Tuning a minibinder against a PTS EIIB type-3 domain

The site on this target, a PTS EIIB type-3 domain-containing protein from Bacillota, poses a problem of mixed chemistry. Phenylalanine, methionine and proline lie among hydroxyls, amides and positive charges, spread over helices and loops. A binder has to cover the greasy parts without stranding the polar groups away from water or a partner.

Target sequence: MKAIILCSWGATSSSLAKNVNDEAKKQNIDLEVDAGSTIDFKKKANNYDVALLEPQIRHLKKEIEEIGEKHNVKIDLIDMQAFATFNGKKVLDQILNLFKK

Starting binder, 87 residues: SSMRRFLERLLREVNRMEGLDDDAIIEEMVRVQERAKRRIERTEGLPLKMRKISILEVLIVLAKDAKSPKEAQREQKEFLENLLKEA

A model of the two together, with the target as the first chain:
Amino acid sequence: MKAIILCSWGATSSSLAKNVNDEAKKQNIDLEVDAGSTIDFKKKANNYDVALLEPQIRHLKKEIEEIGEKHNVKIDLIDMQAFATFNGKKVLDQILNLFKK
Amino acid sequence: SSMRRFLERLLREVNRMEGLDDDAIIEEMVRVQERAKRRIERTEGLPLKMRKISILEVLIVLAKDAKSPKEAQREQKEFLENLLKEA
């Protein structure tokens, strides 16, 4: 399973993605999480099962959902408290719940 | 801790907006954001600084998404209170 955290600037998304990857490794979950831009996602949407948007780019949600629908990518906004605390476990749970439908 | 003190100060600043009219809340929110930016700039350590940046970004989102300045203040207060429970 592969997911991406989408942002307008990379420092926060890279740190959060690392924390999610670390938590998935601890739980023996086969998940890889990337950090990237919406431009990266538009080019590589077929590579992902899940994409989460950081709160500051929430205005792009409908556009990203349209792309996700075409490529079977589940889309959501990152939980604000998980984003604010870089809570890798909570974001991991959000990703897994989205993947389950 | 540095994070707890950052959150406590933000909460005190948001609480001072109670009872103000809408225009005064908007003006005070701008000042709170500017003060928070300066505190973040003085924060040592990239992991801690980035967490403070993320918190400020959520406060800004709550201010922009709310139907009124009073609602924004209530939502920011609730958000900060929940973070302090976890700290």

All structures and binding effects here are model predictions, and experiments might show something different.

The binder initially lays helix 3 across target A11, P55, R58, M80, F83 and F86, while helix 4 rests against target Q81 and A84. Every mutation is in the binder, and each mutant is made from and compared with the current lead, at first the starting design.

1. With E57→M + L83→N, computed binding goes down. In the current lead, E57 on helix 3 grazes target Q56 and F83, and L83 on helix 4 rests on target A84. The mutant cannot be placed reliably on the target, and neither mutation can be blamed alone.

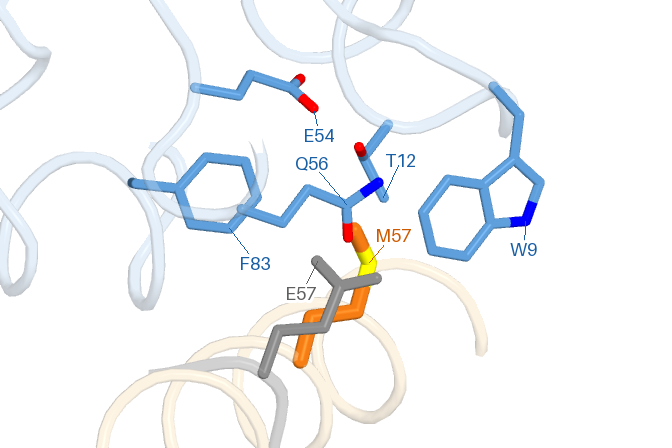
E57→M, with the old side chain gray, the new one orange, and target residues including T12, Q56 and F83 blue. Throughout, dashed lines are the polar contacts of just the one model drawn; the text follows the consensus of the predictions, so the two can differ.

2. V61→M lowers computed binding. The valine, on helix 3, nestles against target P55, R58 and M80, whereas the mutant has no dependable docking. Methionine is also hydrophobic, so the difficulty may be its length and flexibility in a space suited to a compact side chain.

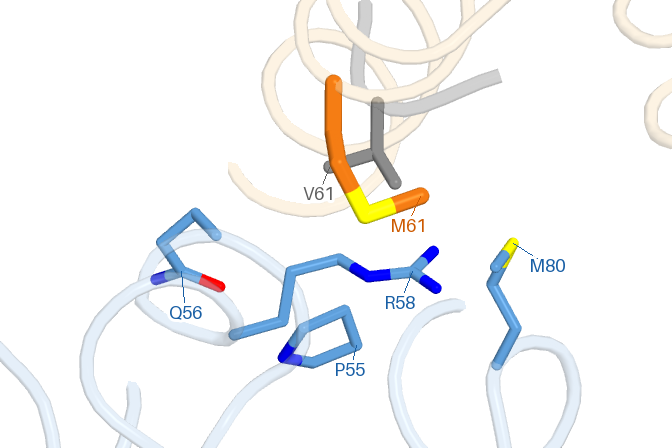
V61→M beside target P55, Q56, R58 and M80.

3. N82→H sends computed binding down. The asparagine, on helix 4, only brushes target Q81, and the mutant's placement is uncertain. So light a contact does not explain the loss.

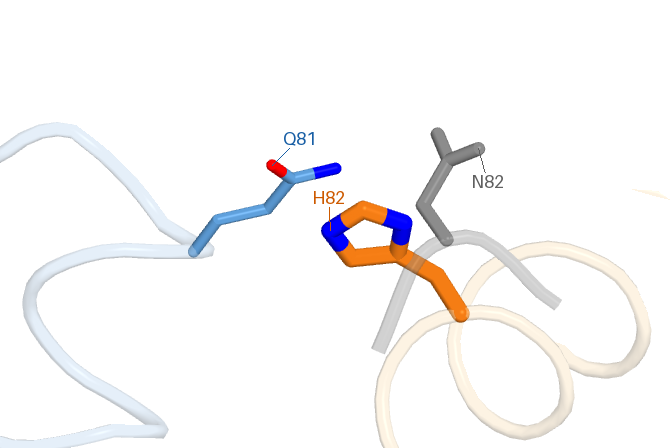
N82→H next to target Q81.

4. For L83→Y, computed binding drops. Leucine sits against the small methyl group of target A84, and with tyrosine no convincing complex emerges. A larger, rigid ring with a polar tip is probably harder to accommodate there.

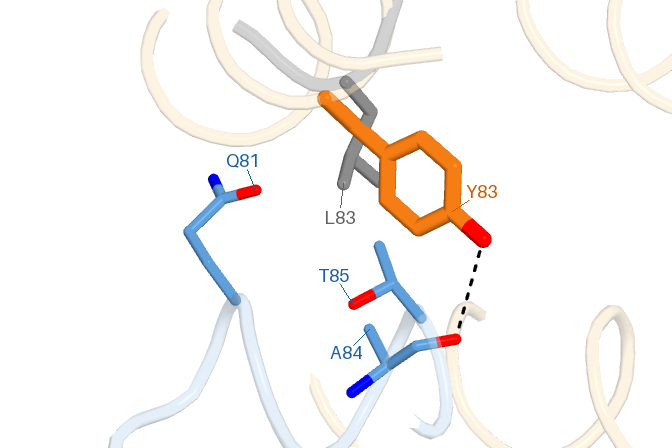
L83→Y with target Q81, A84 and T85.

5. S54→I takes computed binding down. The serine, on helix 3, lies against target F83, and the mutant has no well-defined binding position. Adding hydrophobic bulk beside an aromatic ring is apparently not enough, and isoleucine's branched shape may fit poorly.

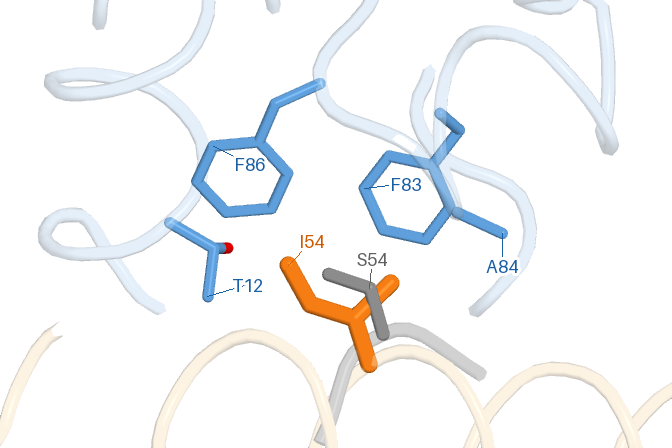
S54→I among target T12, F83, A84 and F86.

6. After D65→N, computed binding falls. The aspartate, on helix 3, leans on target R58 and forms a salt bridge with it, while the mutant cannot be docked with confidence. Asparagine keeps roughly the same size but removes the charge, which suggests that the ion pair matters.

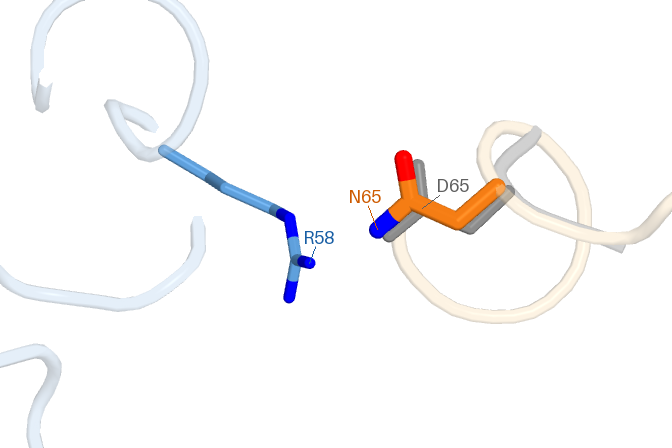
D65→N beside target R58.

7. L62→R + D65→E brings computed binding down. On helix 3, L62 skims target M80 and D65 pairs with target R58, but the mutant's contacts are unresolved. The new arginine could be unwelcome near target R58, or glutamate's extra length could misalign the salt bridge; the two effects are not separated.

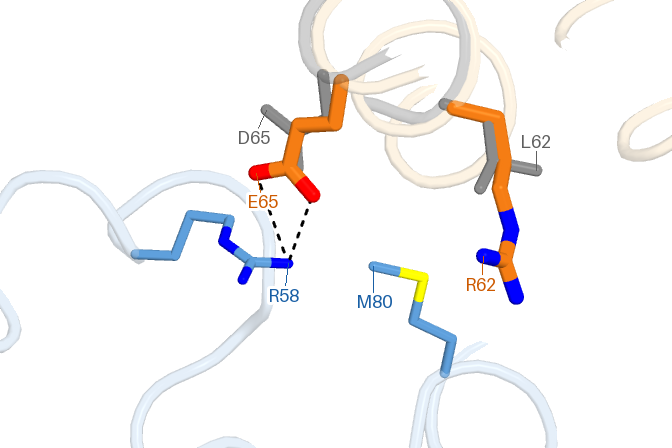
L62→R + D65→E with target R58 and M80.

8. K64→E leaves computed binding about the same. The lysine, on helix 3, hardly reaches target R58, whereas glutamate forms a salt bridge with it. A second acid may add little when binder D65 already serves that arginine. The starting design remains the current lead.

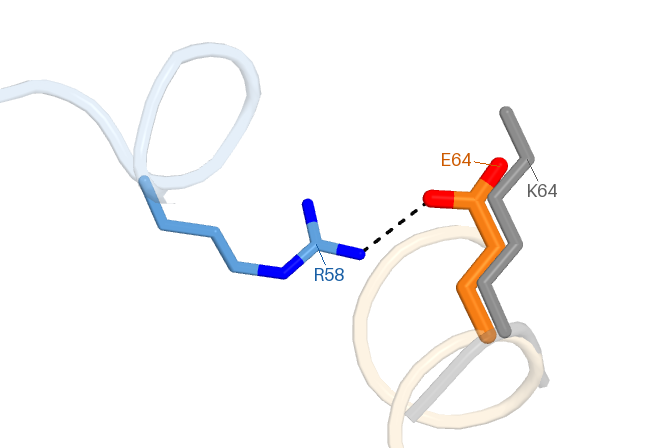
K64→E next to target R58.

9. With S54→H, computed binding goes up sharply. Serine only lay against target F83, but histidine contacts both F83 and F86 and hydrogen-bonds to the F83 backbone. Its flat ring with polar nitrogens seems suited to a spot offering both aromatic surface and exposed backbone. Although binder M50 loses its contact with target A11, this mutant becomes the current lead.

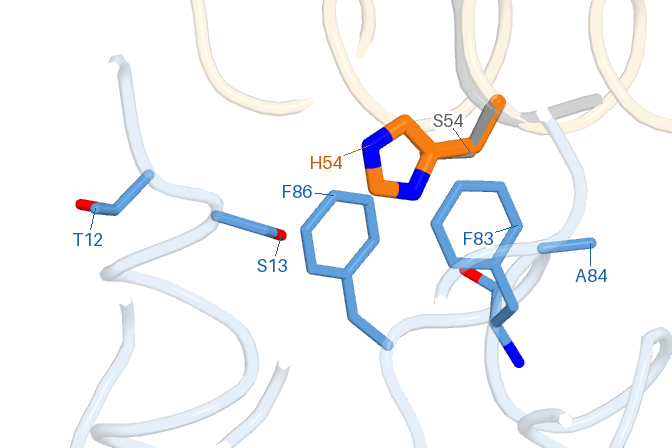
S54→H among target T12, S13, F83, A84 and F86.

10. L83→R drives computed binding far down. In the current lead the leucine touches target Q81 as well as A84, and the mutant yields no trustworthy complex. Together with the tyrosine result, and less directly the asparagine one, this suggests a preference for a medium-sized nonpolar side chain.

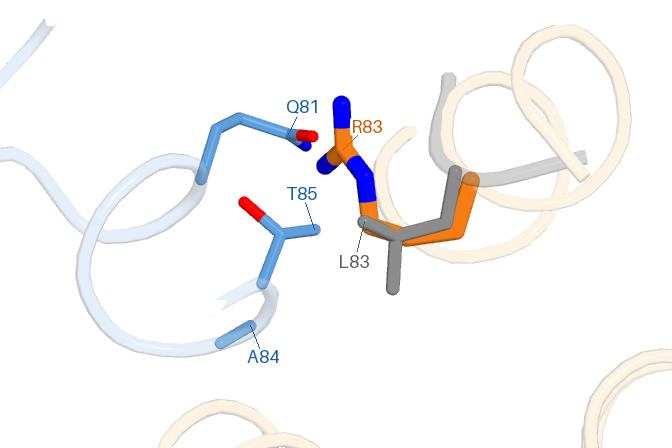
L83→R, overlaid on the earlier design's pose, with target Q81, A84 and T85.

11. K64→E, now made alongside binder H54, lowers computed binding. Once more a glancing contact with target R58 becomes a salt bridge, so the contacts do not account for the decline. A plausible ion pair in a model need not be a net gain, and the lysine stays.

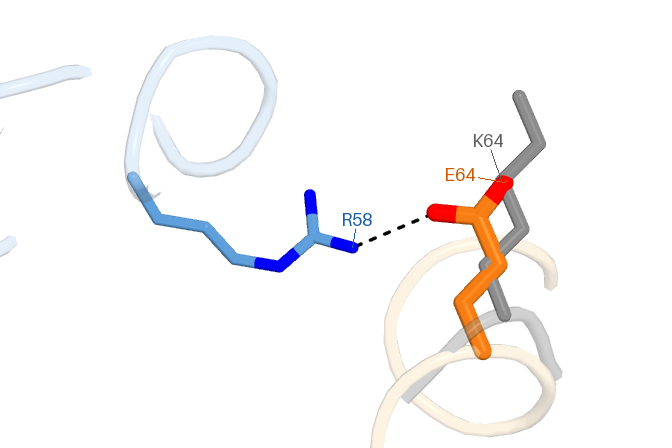
K64→E beside target R58.

12. On making M50→Q, computed binding goes down. Methionine, on helix 3, rests against target F86; glutamine keeps that contact and adds a hydrogen bond to target S15. The new bond probably fails to repay the cost of putting a polar amide against the phenyl ring.

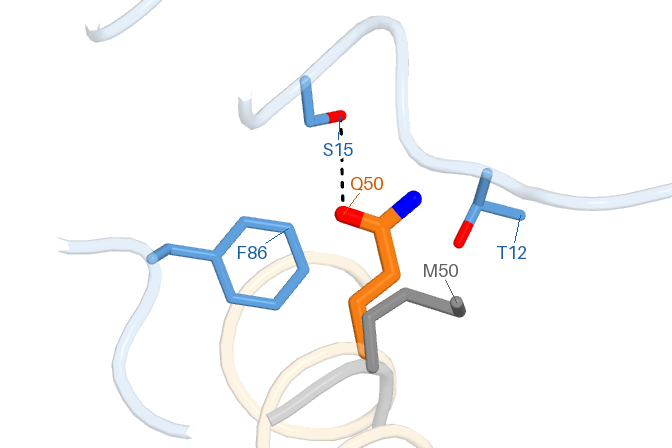
M50→Q with target T12, S15 and F86.

13. H54→L + F79→H cuts computed binding steeply, and the mutant's position on the target is unclear. Leucine cannot reproduce the histidine's hydrogen bond to the backbone of target F83. On helix 4, histidine is smaller and more polar than the phenylalanine that covered target Q81 and A84. Either change, or both, could be responsible.

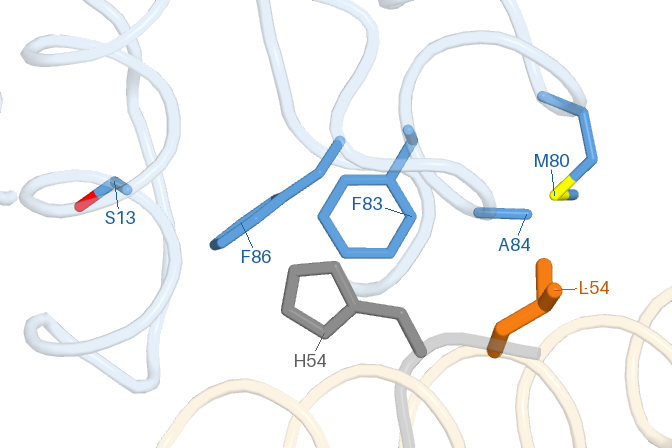
H54→L among target S13, M80, F83, A84 and F86.

14. R51→M raises computed binding. Arginine, on helix 3, contacted target F86, while methionine lies across both T85 and F86, where an uncharged chain plausibly settles more easily. Elsewhere, binder H54 gains packing and a hydrogen bond with target T12, and binder E57 gains a hydrogen bond to target Q56, so part of the benefit may be indirect. This mutant takes over as the current lead.

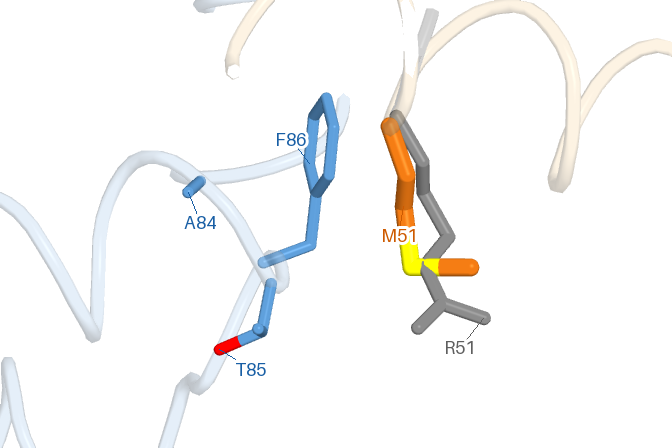
R51→M beside target A84, T85 and F86.

15. With H54→Y, computed binding plunges. Histidine is by now enclosed by target T12, F83, A84 and F86, with hydrogen bonds to T12 and the F83 backbone. The mutant finds no reliable seat. Tyrosine is aromatic too, but is probably too long to make the same bonds in that space.

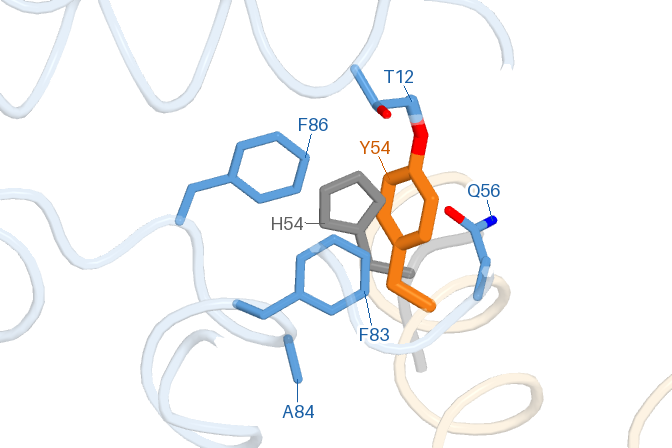
H54→Y among target T12, Q56, F83, A84 and F86.

16. K52→M + I55→T moves computed binding up. Both lie on helix 3, where position 52 has no persistent target contact and position 55 merely grazes target A84, before and after. Binder F79 even loses a backbone hydrogen bond to target Q81. The contacts leave the gain unexplained, and neither mutation can be credited alone. Both are carried into the current lead.

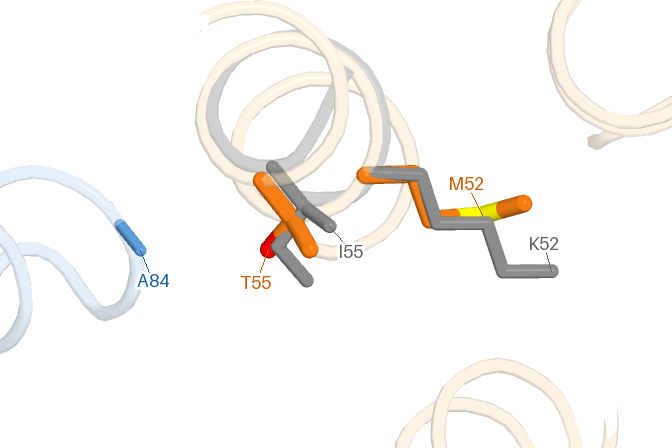
K52→M + I55→T with target A84.

17. For Q33→E, computed binding holds roughly level. Neither side chain engages the target steadily from this position on helix 2, which probably explains why the added charge matters so little. The mutation is not kept.

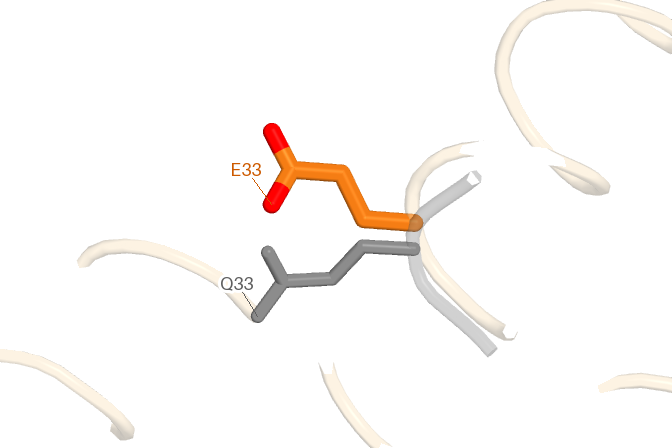
Q33→E, with no target residue near enough to draw.

18. E27→D makes essentially no difference to computed binding. It shortens an acidic side chain on helix 2 while preserving the charge, and neither version has a lasting target contact. The current lead is unchanged.

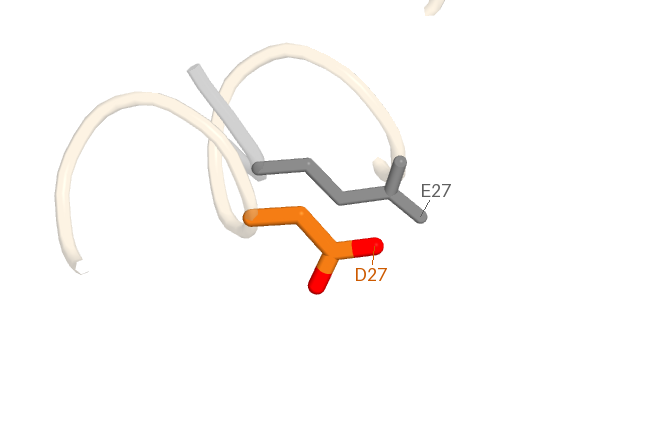
E27→D, with no target residue within drawing range.

19. E86→Y pulls computed binding down a long way. The glutamate, on helix 4, forms a salt bridge with target K90, whereas tyrosine makes no consistent target contact. That charge pair likely helps secure the binder's C-terminal end, and the glutamate is retained.

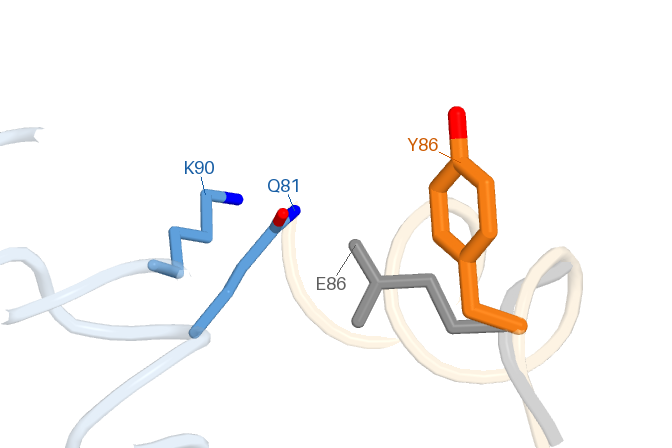
E86→Y with target Q81 and K90.

The best design is mutant 16, which carries R51→M + K52→M + S54→H + I55→T and has computed binding far above that of the start, with a confidently predicted interface.

Final sequence: SSMRRFLERLLREVNRMEGLDDDAIIEEMVRVQERAKRRIERTEGLPLKMMMIHTLEVLIVLAKDAKSPKEAQREQKEFLENLLKEA

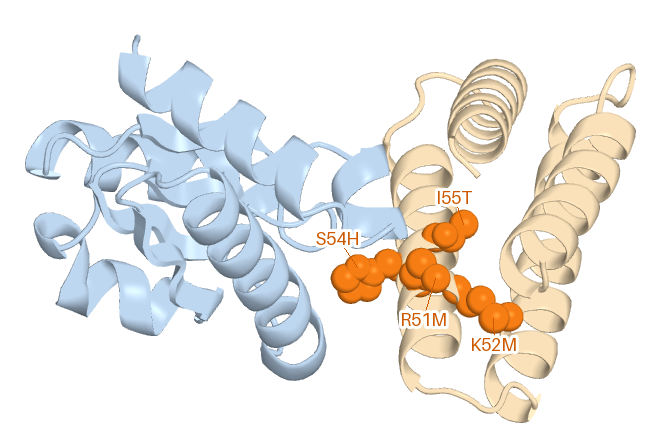
The final complex, with the target pale blue, the binder pale orange and the side chains that differ from the start as orange spheres.

The predictions favor a binder centered on histidine at position 54, fitted against target T12, F83, A84 and F86 and hydrogen-bonded to T12 and the F83 backbone. Beside it, they favor methionines at binder positions 50 and 51 over target F86, rather than glutamine at 50 or arginine at 51. Further along helix 3, compact V61 suits target P55 and R58. Binder V58 and L62 cover target M80, and binder E57 bonds to target Q56, though none of these three is tested alone. On helix 4, L83 is the preferred cover for target Q81 and A84, flanked by binder F79 and N82. Binder M52 and T55 help as a pair, for no evident structural reason.

The predictions also favor two specific acids around this largely nonpolar core: binder D65 for target R58, and binder E86 for target K90. They argue against neutralizing either, against isoleucine or tyrosine at binder position 54, and against larger side chains at 61, 82 and 83. Nor do they reward polar contacts for their own sake, since neither an extra salt bridge from position 64 nor a hydrogen bond from position 50 raises computed binding.